Biochemist: The target is bacterial HisH, a subunit of imidazole glycerol phosphate synthase: MIGIVDYGCGNLRSLENALEFLGLESRRVSAREDVLAMDRLILPGVGNFGHAGAELARRGLGASLRERAGLGRPLLGICLGMQLLFEGSEEAPETEGLGLLPGRSELFADPALKVPHMGWSAVEFGELSGAAYFVHSYFLPGLSGDRPAQVATARYGRPFLAGFRSGSLAGFQFHPEKSGAYGLNLLKEALAWS

The starting nanobody, numbered sequentially along its chain, is: QVQLVESGGGLVQAGGSLRLSCAASGSIPGVLMAGWYRQAPGKQRELVAAILDDGTINYADSVKGRFTLSRDNAKNTVYLQMNSLKPEDTAVYYCNVDSLDDYWGQGTQVTVSS

Where does it sit?

Structural biologist: Against the target's helical N17, E20, F21, A181 and L184, strand residues W120 and Y133, and loop residues K178 and G180. All structures and outcomes here are computed, not measured.

Biochemist: Predicted weaker or stronger: the binder with A50G and L100D?

Structural biologist: Weaker, with no reliable pose. A50 in CDR2 normally touches target F21, while L100 in CDR3 rests on target Y133. Both mutations remove nonpolar surface, so either could be responsible.

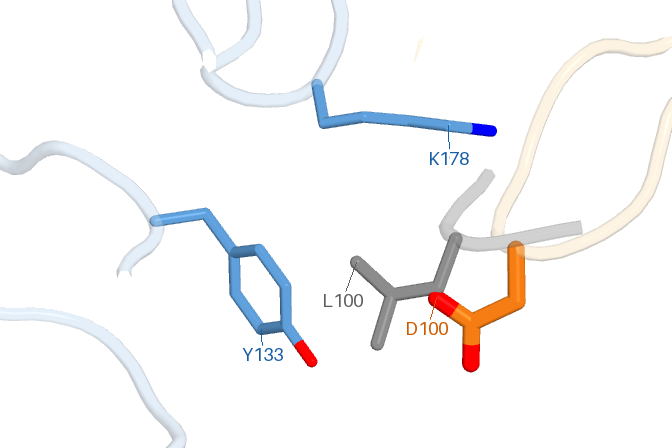
L100D near Y133 and K178, with the old side chain gray, the new one orange and target residues blue. Here and below, any dashes link polar atoms that lie close in one sampled model; the text goes by what most predictions agree on, which may be fewer bonds.

Biochemist: Suppose we swap in D98N, L100Y and D101Y. Is that a predicted upgrade?

Structural biologist: No, a large downgrade, and the placement is uncertain. These CDR3 mutations remove negative charge, including D98 near target K178, and enlarge the residue against target Y133.

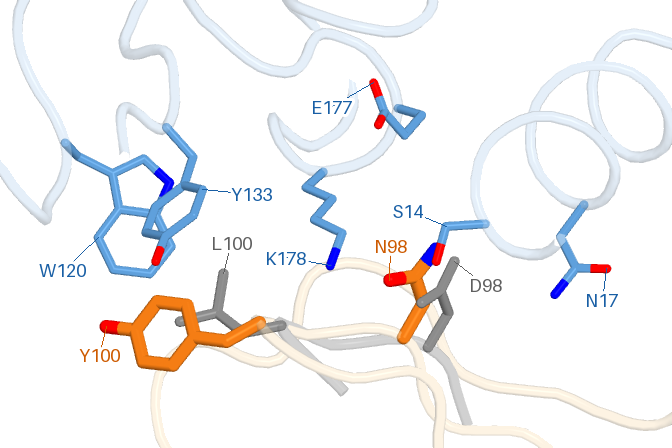
L100Y and D98N near target S14, Y133 and K178.

Biochemist: Do N96S, S99G and L100Y strengthen modelled binding?

Structural biologist: No, it gets much weaker, without a trustworthy pose. N96 and S99 only graze target N17 and K178, respectively. L100Y recurs, so tyrosine may fit poorly, but it never appears alone.

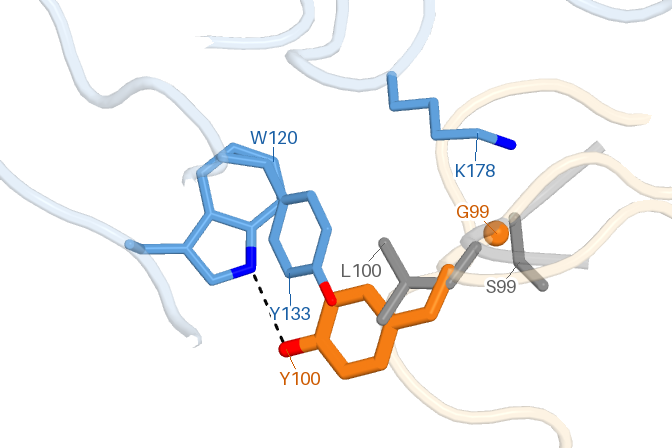
L100Y and S99G near target W120, Y133 and K178.

Biochemist: Is the binder expected to be worse after G30I, L32F and D53W?

Structural biologist: No, it binds better in the model, and becomes the baseline. In CDR1, I30 reaches target W120 and F32 adds Y133. W53 also meets W120, while D54 takes over the hydrogen bond to target A181's backbone. Covering those aromatic rings plausibly outweighs the loss of L100's contacts.

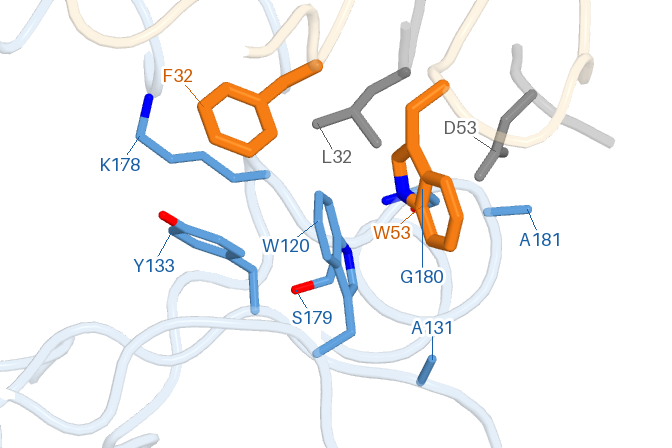
L32F and D53W near target W120, Y133, K178 and G180.

Biochemist: Judge the T56A, N58S variant: does predicted binding drop?

Structural biologist: No, it holds steady, and the baseline stays. In CDR2, serine preserves N58's hydrogen bond to target F21's backbone, while alanine loosens T56's contact with target A181. Both positions seem to tolerate shrinking.

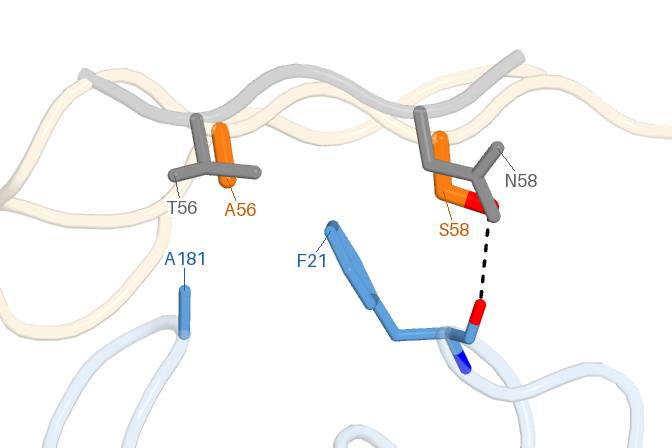
N58S and T56A beside target F21 and A181.

Biochemist: Weaker or stronger in the model: I30M with L52D?

Structural biologist: Much weaker, with no dependable pose. L52 nestles among target F21, G180, A181 and L184, where burying a charge is probably costly. Replacing I30 against target W120 may contribute.

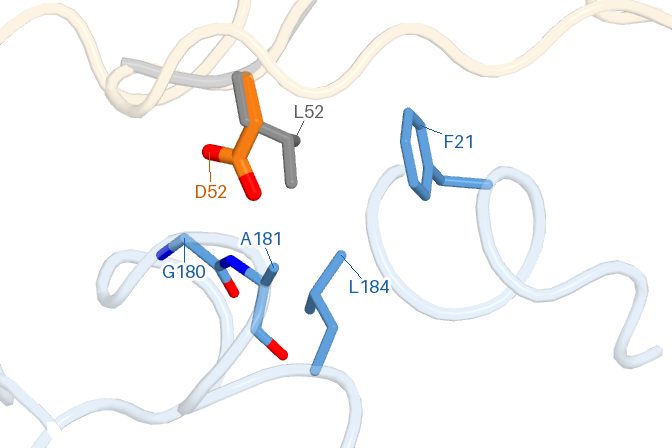
L52D laid onto the baseline pose near target F21, A181 and L184.

Biochemist: Would F32L and N58H be a predicted upgrade?

Structural biologist: No, a steep downgrade, leaving the pose unresolved. Leucine gives up the ring against target W120, Y133 and K178, though the starting design docks with it. Histidine may also crowd target F21.

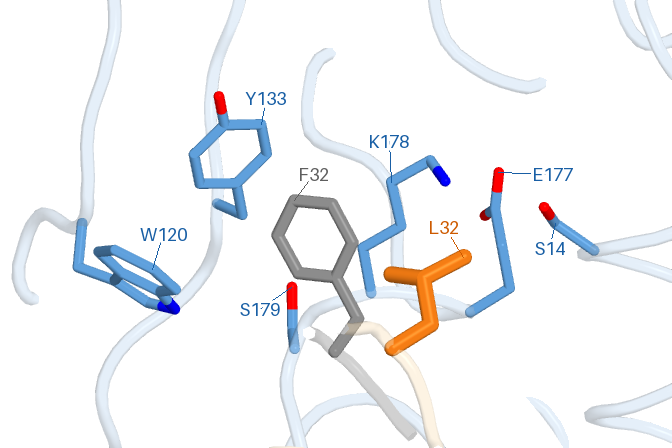
F32L laid onto the baseline pose near target W120, Y133 and K178.

Biochemist: Do F32S and D54N strengthen computed binding?

Structural biologist: No, it weakens sharply, and no clear pose emerges. Serine cannot cover the aromatic patch as F32 does. Asparagine removes the charge from D54, which bonds to target A181's backbone. Their effects can't be separated.

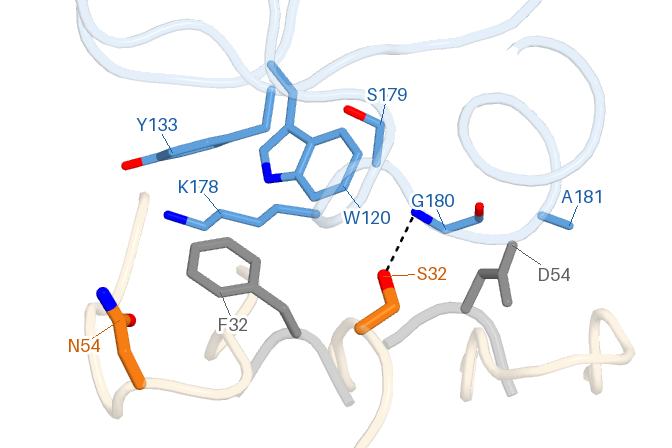
F32S and D54N near target W120, Y133 and A181.

Biochemist: Is it a worse binder on paper after D54F and T56S?

Structural biologist: Yes, far worse, with an uncertain placement. Phenylalanine's side chain cannot hydrogen-bond to target A181, and serine trims the packing there. Since step 5 tolerates a smaller residue at 56, I suspect D54F.

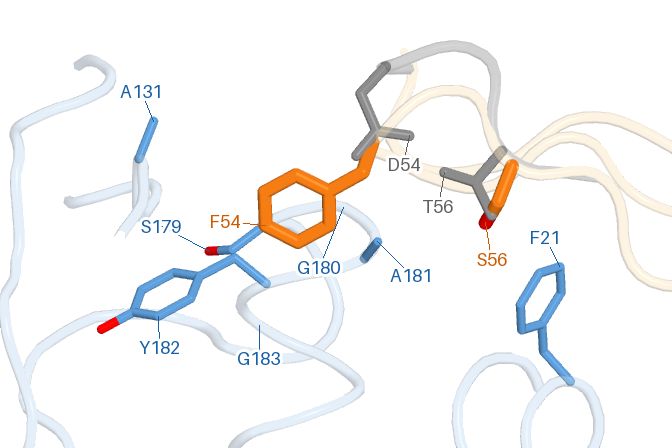
D54F and T56S laid onto the baseline pose near target G180 and A181.

Biochemist: With W53D and T56E, does predicted binding drop?

Structural biologist: Yes, steeply, and the pose is unreliable. The ring against target W120, S179 and G180 goes, and new acids flank binder D54. Repulsion is plausible, although the starting design accommodates D53.

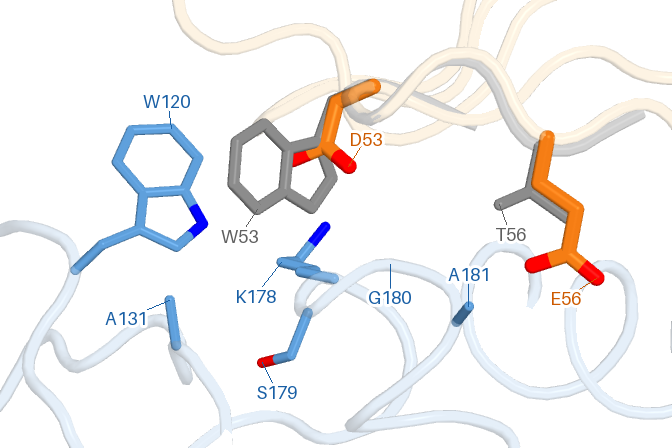
W53D and T56E laid onto the baseline pose near target W120, G180 and A181.

Biochemist: L52P with D54E: weaker or stronger, as modelled?

Structural biologist: Weaker. Proline keeps target F21, G180 and L184 but loses A181, which E54 now bonds through its own backbone. Binder T56 also leaves A181, and framework Y37 loses its bond to target N17, suggesting a slight shift in seating.

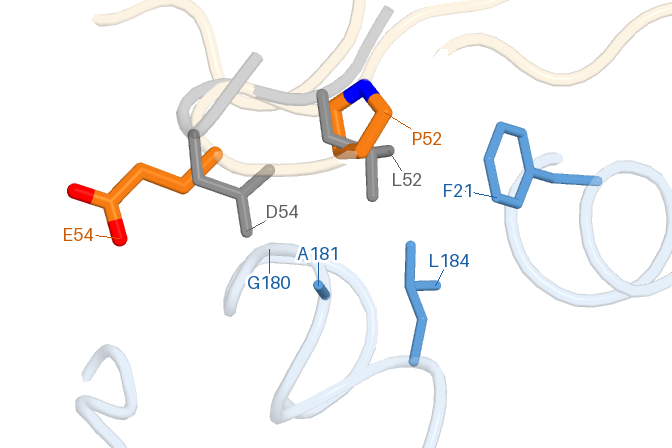
L52P and D54E near target F21, A181 and L184.

Biochemist: Suppose we take W53D and D98L. An expected upgrade?

Structural biologist: No, a major downgrade, without a credible pose. In this baseline, D98 hydrogen-bonds to target S14 and forms a salt bridge with K178. Leucine can do neither, and W53's packing on target W120 is given up too.

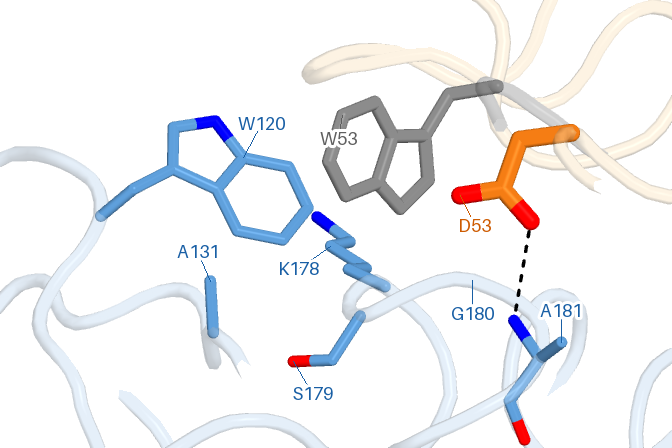
W53D near target W120, K178 and G180.

Biochemist: Do I30N and M33Y strengthen predicted binding?

Structural biologist: No, it gets much weaker. Polar N30 only brushes target W120. Y33 keeps target F21 but loses N17, and binder T56 slips off A181. Flexible methionine may fit that helix better than a rigid ring.

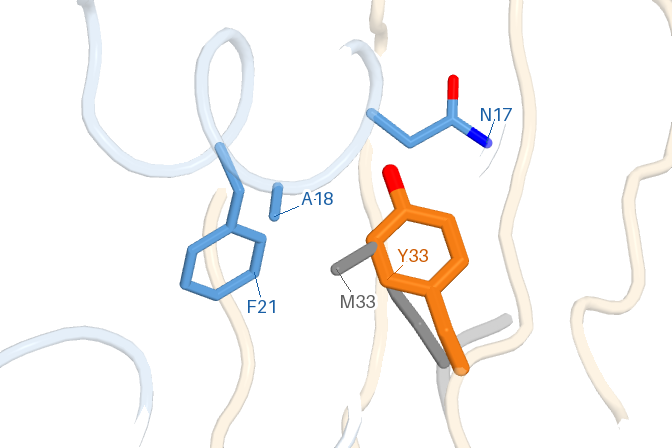
M33Y beside target N17, A18 and F21.

Biochemist: Is the binder predicted to be worse after M33L, W53D and D98L?

Structural biologist: Yes, much worse, and it cannot be placed reliably. The pair from step 12 already does badly, so this says little about leucine replacing M33 against target N17 and F21.

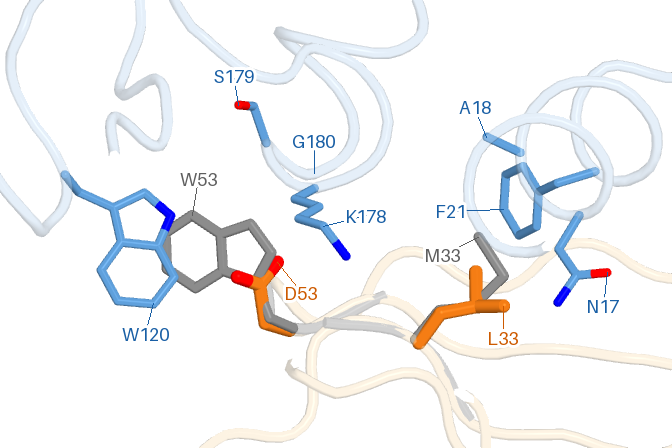
W53D and M33L laid onto the baseline pose near target N17, F21 and W120.

Biochemist: Judge W53I with L100I: does modelled binding drop?

Structural biologist: No, it climbs a lot, making this the baseline. I53 keeps target W120 but releases S179 and G180. I100 just grazes target N11 and Y133, where L100 has no stable contact, and binder Y37 loses its bond to N17. The contacts don't explain the gain.

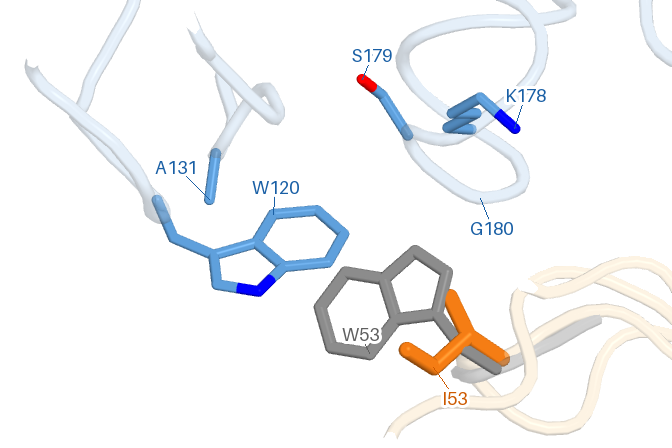
W53I near target W120, S179 and G180.

Biochemist: Weaker or stronger by prediction: T56V with N58G?

Structural biologist: Stronger, and both carry forward. Valine keeps target A181 with a wholly nonpolar side chain. Glycine gives up the bond to target F21, and binder S99 loses its bond to K178. However, framework L47 now contacts F21 and Y37 regains N17, so the framework may settle closer.

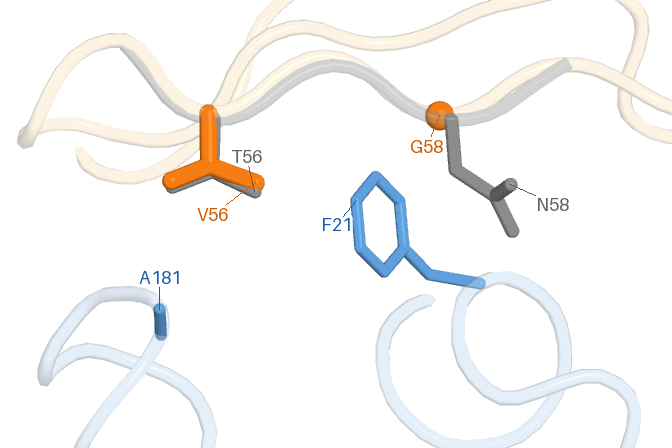
T56V and N58G beside target F21 and A181.

Biochemist: Would L52W, I53N and D98S be an upgrade for computed binding?

Structural biologist: No, a big downgrade. W52 reaches target A18 but leaves G180 and A181, and binder M33 loses F21, suggesting crowding. N53 still touches target W120. S98 forfeits both the S14 hydrogen bond and the K178 salt bridge.

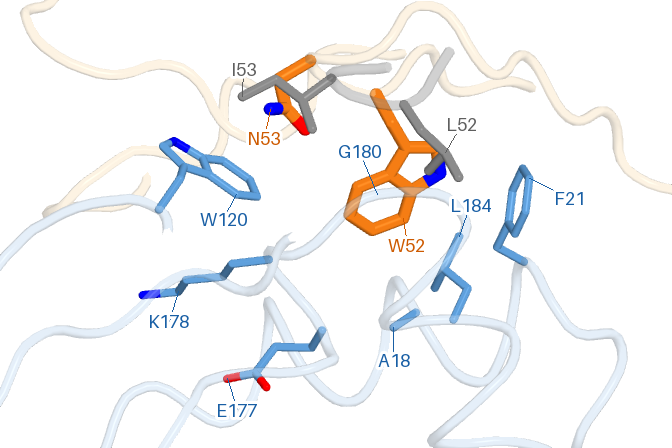
L52W and I53N near target A18, F21, W120 and L184.

Biochemist: Do F32I, G58H and D102Y strengthen expected binding?

Structural biologist: No, it gets far weaker, with no convincing pose. They remove the ring against target Y133 and K178, add bulk beside F21, and replace the acid touching R13. Any could matter.

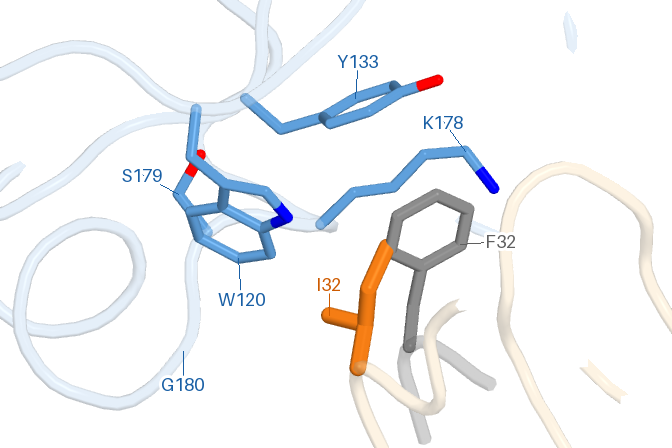
F32I near target W120, Y133 and K178.

Biochemist: Which design is best overall?

Structural biologist: The one from step 16, carrying G30I, L32F, D53I, T56V, N58G and L100I. It has a confident modelled interface and is predicted to bind far better than the start.

Its sequence is: QVQLVESGGGLVQAGGSLRLSCAASGSIPIVFMAGWYRQAPGKQRELVAAILIDGVIGYADSVKGRFTLSRDNAKNTVYLQMNSLKPEDTAVYYCNVDSIDDYWGQGTQVTVSS

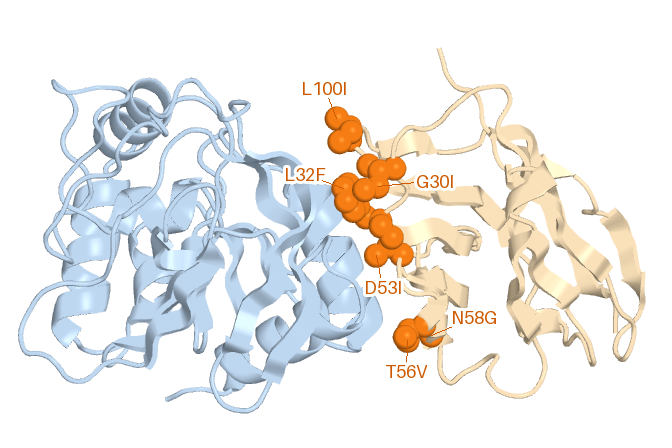
The final complex, with the target pale blue, the binder pale orange and side chains that differ from the start as orange spheres.

Biochemist: So what does this target want?

Structural biologist: The predictions favor nonpolar cover with a few polar anchors, though mutations come in groups, so individual preferences are inferences. Binder M33, L47, A50 and L52 surround target F21, V56 rests on A181, I53 meets W120, and F32 lies against Y133 and K178. Isoleucines at 30 and 100 accompany gains without firm final contacts.

For anchors, they favor binder D54 at target A181's backbone, D98 at S14 and K178, and D102 beside R13, with Y37 bonding to N17 and L47's backbone to E20. Position 58 can be small. They argue against charge, proline or a large ring at 52, aromatics at 33, 54, 58 or 100, returning 53 to aspartate, and giving up F32's ring or D98's charge.